# Substitutions in a minibinder against an oyster KMT5A-like protein

The target is an N-lysine methyltransferase KMT5A-like protein from Ostreidae.

Target sequence: MASLSRGKRMLKASLIDRGDCKKSRLSPDAEAKIFCEAGLDKDGFDVKYLSDYKGFGVISTTVHASGDFLLQYAGETLNGQDGEERLKRTTENKIFFYRYKGKELCIDAEGVNDHICQFVNDGKDDANSTMKLKVYNGREYLCLFAKRDIVAGEEILYDYGCDGKNLWWRSKFLLMWILTRLVCQITPQVLILNRMKSMCQNRLKSRPIPLCKRRET

Starting binder sequence: MTRMQRLVARIARLKTRLSNVLMRDEARHDQGDLSHDAAAMRRADRLIARIIALILELMEENRRQQQ

In silico complex, binder last:
Amino acid sequence: MASLSRGKRMLKASLIDRGDCKKSRLSPDAEAKIFCEAGLDKDGFDVKYLSDYKGFGVISTTVHASGDFLLQYAGETLNGQDGEERLKRTTENKIFFYRYKGKELCIDAEGVNDHICQFVNDGKDDANSTMKLKVYNGREYLCLFAKRDIVAGEEILYDYGCDGKNLWWRSKFLLMWILTRLVCQITPQVLILNRMKSMCQNRLKSRPIPLCKRRET
Amino acid sequence: MTRMQRLVARIARLKTRLSNVLMRDEARHDQGDLSHDAAAMRRADRLIARIIALILELMEENRRQQQ
């Protein structure tokens, strides 16, 4: 059964023959557009089981220059709330959260078998690649680009860093709001002063704070 | 200024700094820069810890003034 998935990927990759392609003359962004719209991964990567601790990872089998396009993070696009609900039911996080045009969204790579970017591990400070949001013909894609030269045999590592919560500021905004309310409750007699009136009269809603999952109306 | 007033003023300044850290990273993501800024996250956590410590001092000062 694994041979079917591998065969499909190999067949797709062979349809984009590097020998006839002007790949060396394409910009990284132009190359990303071609592969994203075709729904294909480019050759030059191997998925390997690295250890029981890390699980799988992606190893480069070729040389990549800084700025080169590597892989797209393919999957099902969801709103952020639906992605958070899915996280409650899984122990493996294959969901990448992002913002686009003021909306919180995510891509869920669960069940994807013809793309490999979901196997790329977070490198934190050791990352050699970075994720960028690209829009091609009105459709958004998450694309991984090299941020320095990568040699053959090197593991591809991105700078995701937030344990599946790359919108990390959301919970901090909520906590800040809670702490502000507590100050106002402690110091009602001090709120008469102009400086403290300004602090407590600060509106919390030029930026709405989403309700926490555990809070009810 | 009383001690309670000084504590509230310092909390307000730290809240402003915290808000700026959070909004800067949110704005980067809206512009398509999805890279992780671990230093910003750590700075936000340090600011929150400082605010909580000051709130505890504020609570204790409030109790002392009710006696």
């Amino acid at each position: 059964m694994a041979s079917l998935s591998r065969g499909k990927r190999m067949l797709k990759a062979s349809l984009i023959d590097r020998g006839d392609c002007k790949k060396s003359r394409l910009s990284p962004d132009a190359e990303a557009k071609i592969f994203c719209e075709a729904g294909l991964d480019k050759d030059g990567f191997d998925v390997k089981y690295l250890s029981d601790y890390k699980g799988f990872g992606v190893i480069s089998t070729t040389v990549h220059a800084s700025g080169d396009f590597l892989l797209q993070y393919a999957g099902e696009t969801l709103n952020g709330q639906d992605g958070e609900e899915r996280l409650k039911r899984t122990t493996e996080n294959k969901i990448f959260f992002y913002r686009y045009k003021g909306k919180e969204l995510c891509i869920d790579a669960e069940g994807v078998n013809d793309h490999i970017c979901q196997f790329v591990n977070d490198g934190k400070d050791d990352a050699n690649s970075t994720m960028k949001l690209k829009v091609y013909n009105g459709r958004e894609y998450l694309c991984l680009f090299a941020k320095r030269d990568i040699v053959a045999g090197e593991e591809i590592l991105y700078d995701y860093g937030c344990d599946g919560k790359n919108l990390w500021w959301r919970s901090k905004f909520l906590l800040m709001w809670i702490l502000t309310r507590l100050v106002c409750q402690i110091t009602p007699q001090v709120l008469i002063l102009n400086r403290m009136k300004s602090m407590c009269q600060n509106r919390l809603k030029s930026r709405p704070i989403p309700l926490c999952k555990r809070r009810e109306t | 200024m009383t001690r309670m007033q000084r504590l509230v003023a310092r909390i307000a300044r730290l809240k402003t700094r915290l808000s700026n850290v959070l909004m800067r990273d949110e704005a980067r993501h809206d512009q398509g820069d999805l890279s992780h800024d671990a230093a910003a996250m750590r700075r936000a956590d340090r600011l929150i810890a400082r605010i909580i410590a000051l709130i505890l001092e504020l609570m204790e000062e409030n109790r002392r003034q009710q006696q």

Every structure and outcome here comes from computation, with nothing measured in an assay.

## Trial 1: M41W

Q: Is M41W predicted to make the binder weaker than the parent sequence (the best design so far, here the starting one)?

A: Yes, weaker. M41, in the binder's second helix, rests against target W168. With tryptophan there, the complex has no reliable modelled pose, perhaps because the rigid double ring cannot settle where flexible methionine does. M41 stays.

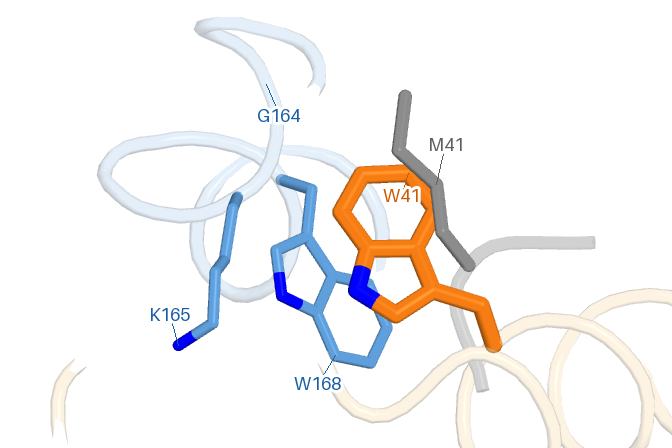
M41W near target G164, K165 and W168, with the old side chain gray, the new one orange and target residues blue. Each close-up shows one of several predicted models, with close polar atoms joined by dashes; the text follows the consensus of the predictions, so the two can differ.

## Trial 2: L22R

Q: Is predicted binding better after L22R, or not?

A: Not better, and probably worse. L22, in the binder's first helix, nestles among target W168, W169, K172 and F173. The arginine variant cannot be placed with confidence. A long, positively charged side chain is plausibly ill suited to an aromatic patch that already includes a lysine. L22 stays.

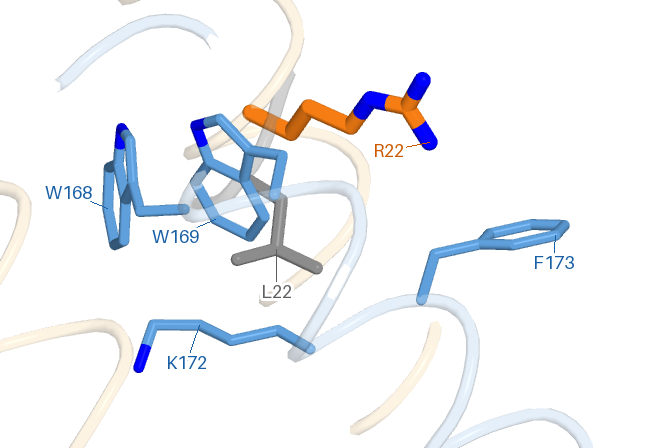
L22R with target W168, W169, K172 and F173.

## Trial 3: H36F

Q: Is the H36F variant expected to bind more or less avidly than the parent sequence?

A: More avidly. H36, in the loop between the binder's helices, makes a backbone hydrogen bond with target D159. Phenylalanine instead lies against target G161 and W168, where a nonpolar ring likely offers better packing. Nearby, binder H29 gains a hydrogen bond to the backbone of target R99 and contact with target L167, while binder L34 reaches target F96. H36F joins the parent sequence.

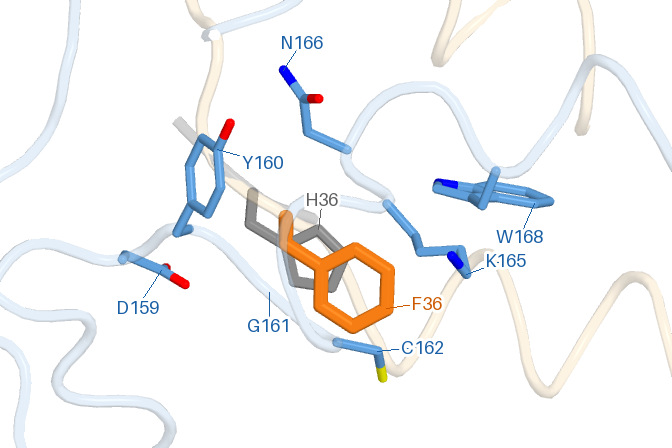
H36F with target D159, G161 and W168.

## Trial 4: G32K

Q: Is G32K an improvement over the parent sequence in predicted binding?

A: No, it is a large step backward. G32, in the binder's loop, forms a backbone hydrogen bond with L133 in a target strand. With lysine, no dependable pose emerges. Glycine can adopt backbone angles that other residues resist, and the loop may need that freedom to meet the strand. G32 stays.

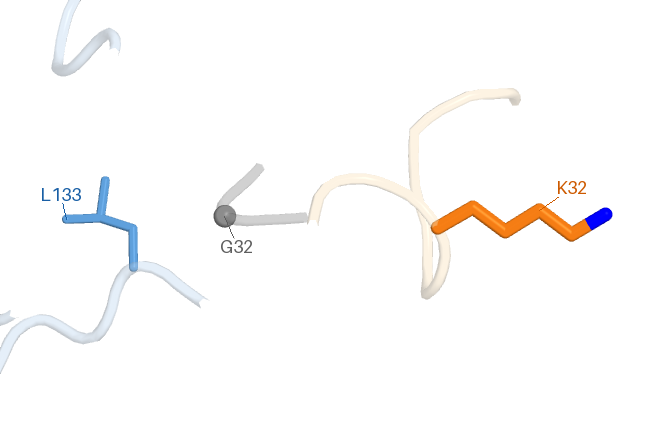
G32K beside target L133, with the variant laid onto the parent's pose.

## Trial 5: S35G

Q: What does S35G do to the binder's predicted affinity?

A: It raises it greatly. S35, in the binder's loop, only grazes target T130, M131 and D159, whereas glycine forms a backbone hydrogen bond with M131. Binder F36 also gains contact with target D159, and binder M41 with target C162. Removing the side chain seems to let the loop settle closer to the target strand. S35G is carried forward alongside H36F.

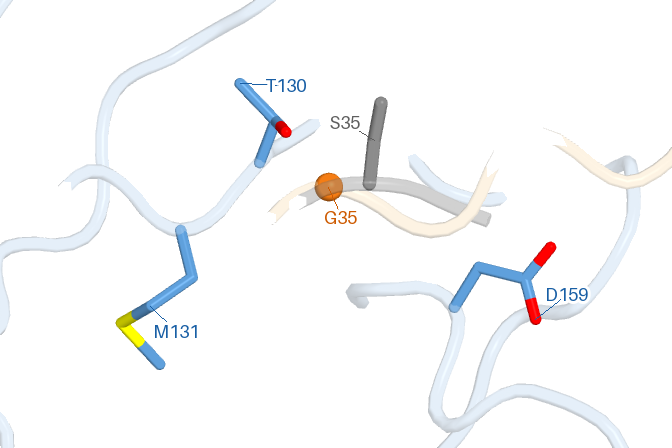
S35G with target T130, M131 and D159.

## Trial 6: L34W

Q: Does L34W make this a weaker binder in the prediction?

A: Yes, much weaker. L34, in the binder's loop, fits against target F96, Y98, M131, K132 and L133, and its backbone hydrogen-bonds to M131. Tryptophan reaches target L142 and P210 but gives up K132, L133 and that hydrogen bond. Binder G35 loses its own bond to M131, bonding to target T130 instead. The larger ring appears to push the loop out of position. L34 stays.

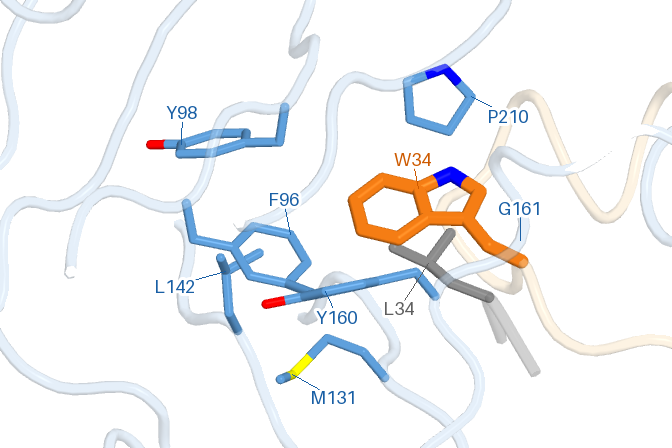
L34W with target F96, Y98, M131, L142 and P210.

## Trial 7: D45E

Q: Does computed binding get better with D45E, or not?

A: It does not; it gets worse. D45, in the binder's second helix, forms a salt bridge with target K172, which glutamate scarcely reaches. The charge is the same, so the extra methylene probably puts the carboxylate in the wrong place. D45 stays.

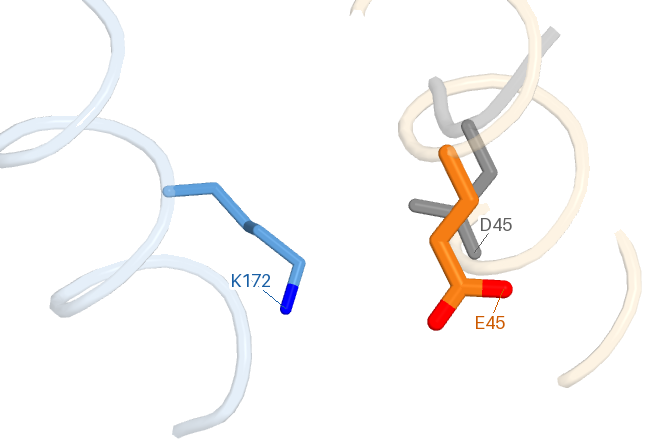
D45E beside target K172.

## Trial 8: Q5R

Q: Should the Q5R variant bind less or more avidly than the parent sequence, according to the prediction?

A: About equally avidly. Q5, near the start of the binder's first helix, just brushes target Q189, and arginine finds no lasting partner. Binder M23 loses contact with target R203 at no evident cost. Position 5 seems too peripheral for this swap to matter, and Q5 stays.

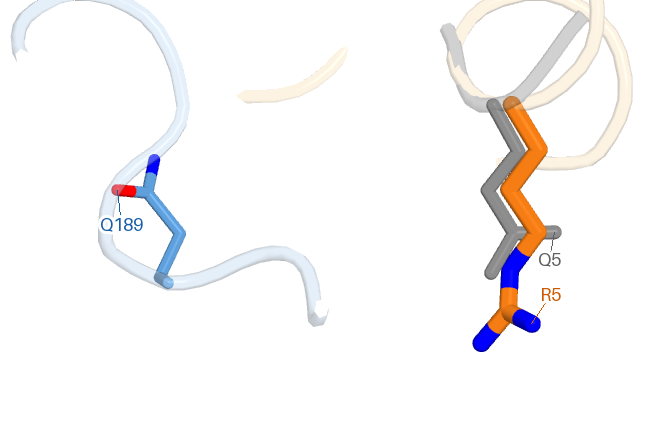
Q5R beside target Q189.

## Trial 9: L22F

Q: Does the L22F variant improve on the parent sequence's modelled binding?

A: No, it falls far behind. Phenylalanine keeps leucine's contacts with target W168, W169, K172 and F173, and adds M176. However, binder S19 loses target M176, binder M23 loses target F173, and binder G35 loses its hydrogen bond to target M131. The ring may wedge the first helix away from the surface. Together with L22R, this suggests that size matters here as well as nonpolar character. L22 stays.

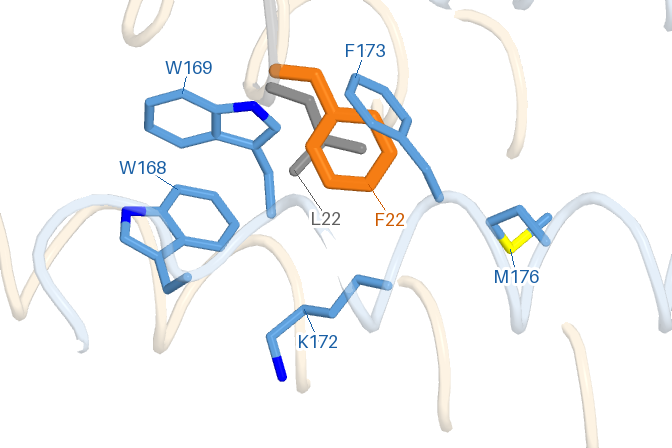
L22F with target W168, W169, K172, F173 and M176.

## Trial 10: V8Y

Q: How does V8Y affect the expected affinity for the target?

A: It lowers it sharply. V8, early in the binder's first helix, sits against target T187 and I192. Tyrosine keeps T187 but trades I192 for V183 and M196. Further along, binder K15 loses target M176, although it gains a hydrogen bond to target T180. A space suited to compact valine may accept tyrosine only by shifting the helix. V8 stays.

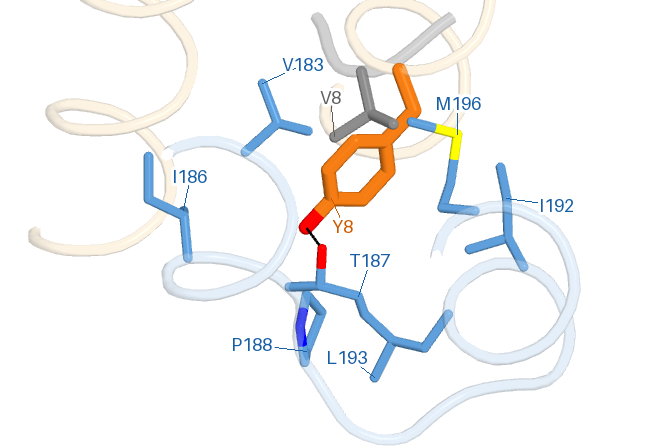
V8Y with target V183, T187, I192 and M196.

## Trial 11: K15R

Q: Is K15R expected to weaken binding to the target?

A: No, predicted binding is essentially unchanged. K15, in the binder's first helix, lies along target M176, T180 and M196 and hydrogen-bonds to the M196 backbone. Arginine loses T180 and the hydrogen bond but keeps both methionines. Packing by the long aliphatic stem, which lysine and arginine share, may be what counts. With nothing gained, K15 stays.

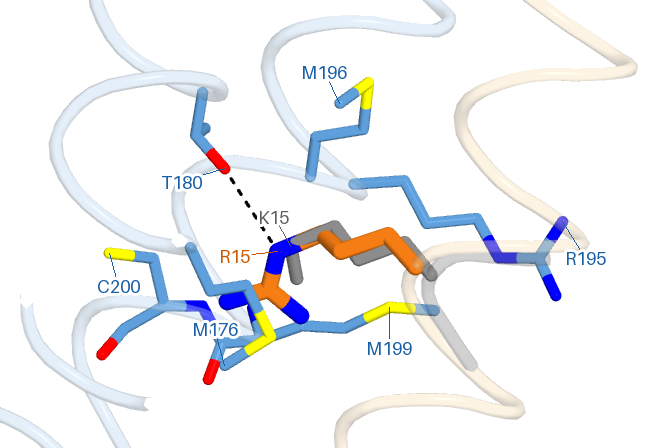
K15R with target M176, T180 and M196.

## Trial 12: D30W

Q: After D30W, is modelled binding better, or not?

A: Not better, but far worse. D30, at the end of the binder's first helix, forms a salt bridge with target R99. Tryptophan cannot pair with that charge and leans on target K101 instead. Binder E26 also stops packing against R99, and binder G35 loses its hydrogen bond to target M131. Losing an acidic partner for R99 likely accounts for much of the drop. D30 stays.

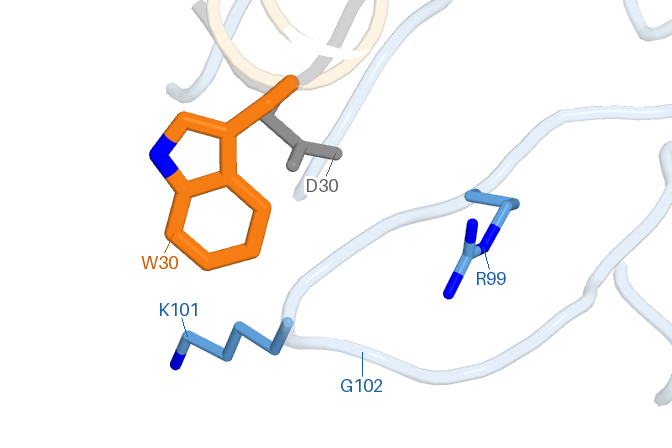
D30W with target R99, K101 and G102.

## Trial 13: A12Y

Q: Does the prediction have the A12Y variant binding less or more avidly than the parent sequence?

A: Neither; the two are about level. A12, in the binder's first helix, lightly touches target I192 and M196, while tyrosine finds room against target L191. In the loop, binder F36 swaps packing on target D159 for a backbone hydrogen bond, and binder G35 loses its bond to target M131. Losing that bond therefore need not be costly, and is unlikely to explain the earlier drops alone. A12 stays.

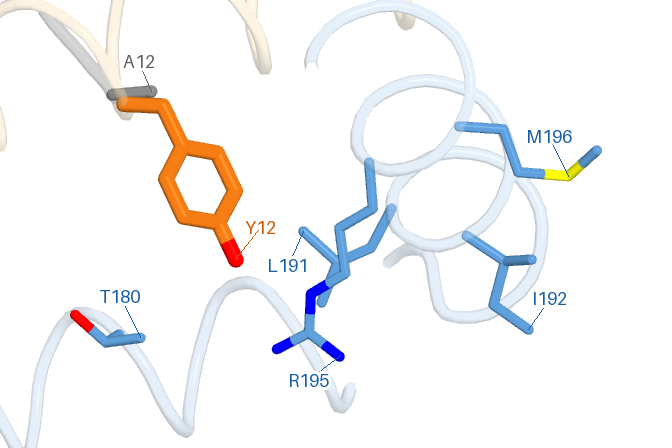
A12Y with target L191, I192 and M196.

## Trial 14: I48V

Q: For predicted binding, is the I48V variant an advance on the parent sequence?

A: No, it is a step backward. I48, in the binder's second helix, contacts target K172 and L175. Valine, one carbon shorter, keeps only L175. Isoleucine's extra reach probably covers the nonpolar stem of K172, the same lysine whose charge pairs with binder D45. I48 stays.

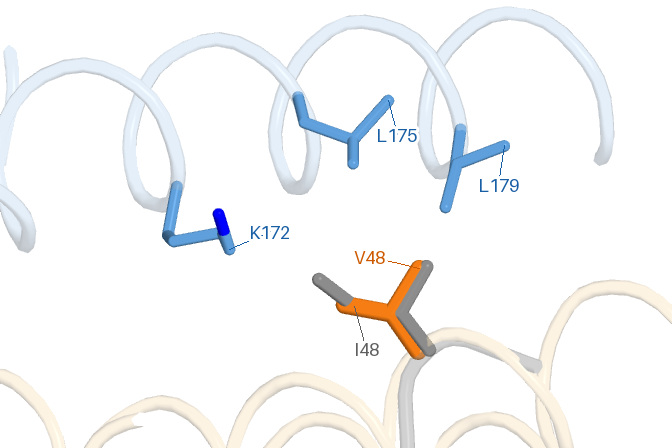
I48V with target K172, L175 and L179.

## Trial 15: E26D

Q: What effect does E26D have on computed affinity?

A: It lowers it substantially. E26, in the binder's first helix, forms salt bridges with target R99 and R203 and packs against R99 and W169. Aspartate keeps both bridges and the W169 contact, even adding a hydrogen bond to W169, but no longer packs against R99. The shorter side chain may fit less snugly, though the contacts hardly explain so large a drop. E26 stays.

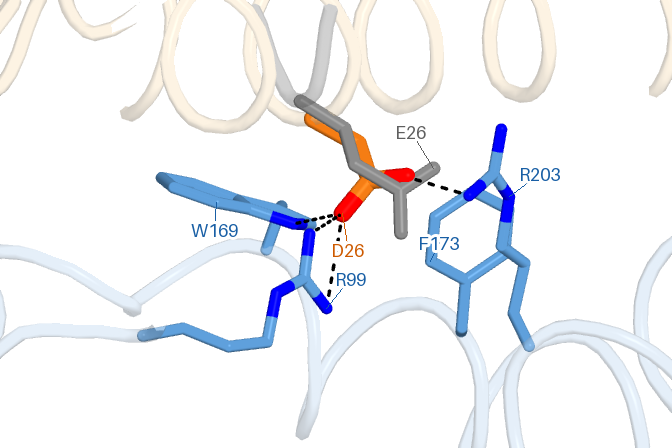
E26D with target R99, W169 and R203.

## Trial 16: G35M

Q: Does G35M leave the binder weaker in the model?

A: Yes, far weaker. Binder G35 makes a backbone hydrogen bond with target M131, and with methionine in its place the binding pose becomes uncertain. Glycine outperforms both small, polar serine and long, nonpolar methionine, suggesting that the loop needs its flexibility or has little room for a side chain. G35 stays.

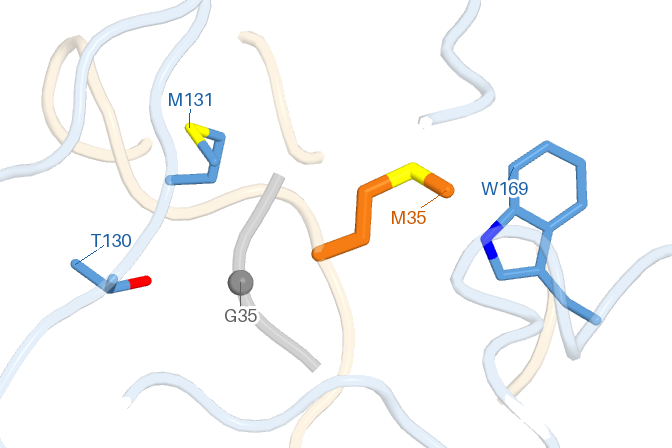
G35M with target T130, M131 and W169, with the variant laid onto the parent's pose.

## The final design

The best design combines H36F and S35G. It is predicted to bind far better than the starting sequence, with a confidently modelled interface.

Final binder sequence: MTRMQRLVARIARLKTRLSNVLMRDEARHDQGDLGFDAAAMRRADRLIARIIALILELMEENRRQQQ

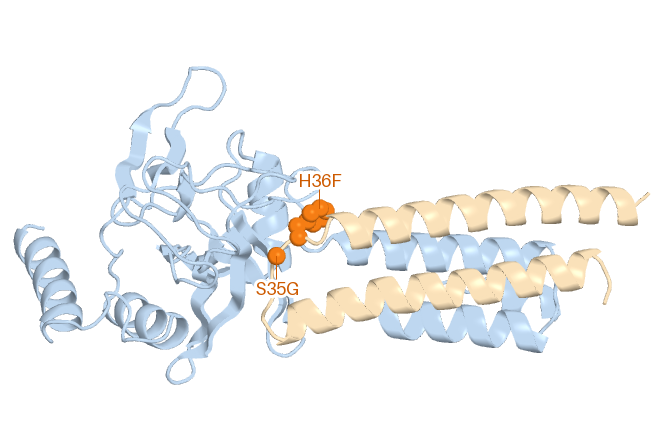
The whole final complex, with the target pale blue, the binder pale orange and the substitutions H36F and S35G as orange spheres.

## What this target wants from a binder

The predictions favor a binder loop that lies close against the target strand at M131 to L133. That means glycine at binder positions 32 and 35, leucine at 34, and phenylalanine at 36 to meet target G161 and W168.

Along the helices, they favor closely fitted nonpolar side chains: binder L22 in the target's aromatic patch, M41 against target W168, I48 against target K172 and L175, and V8 against target T187 and I192. Binder I11, L18, I52, I55, L58 and M59 extend this packing across target M176 to T187, though no trial tests them.

The target's positive charges are best met by acids of particular lengths: binder E26 for R99 and R203, D30 for R99, and D45 for K172. Binder positions 5, 12 and 15 tolerate the substitutions tried, without benefit.

The predictions argue against large rings at binder positions 8, 22, 30, 34 and 41, against replacing either loop glycine, and probably against arginine at 22. Even conservative changes in length, as in D45E, I48V and E26D, are predicted to weaken binding.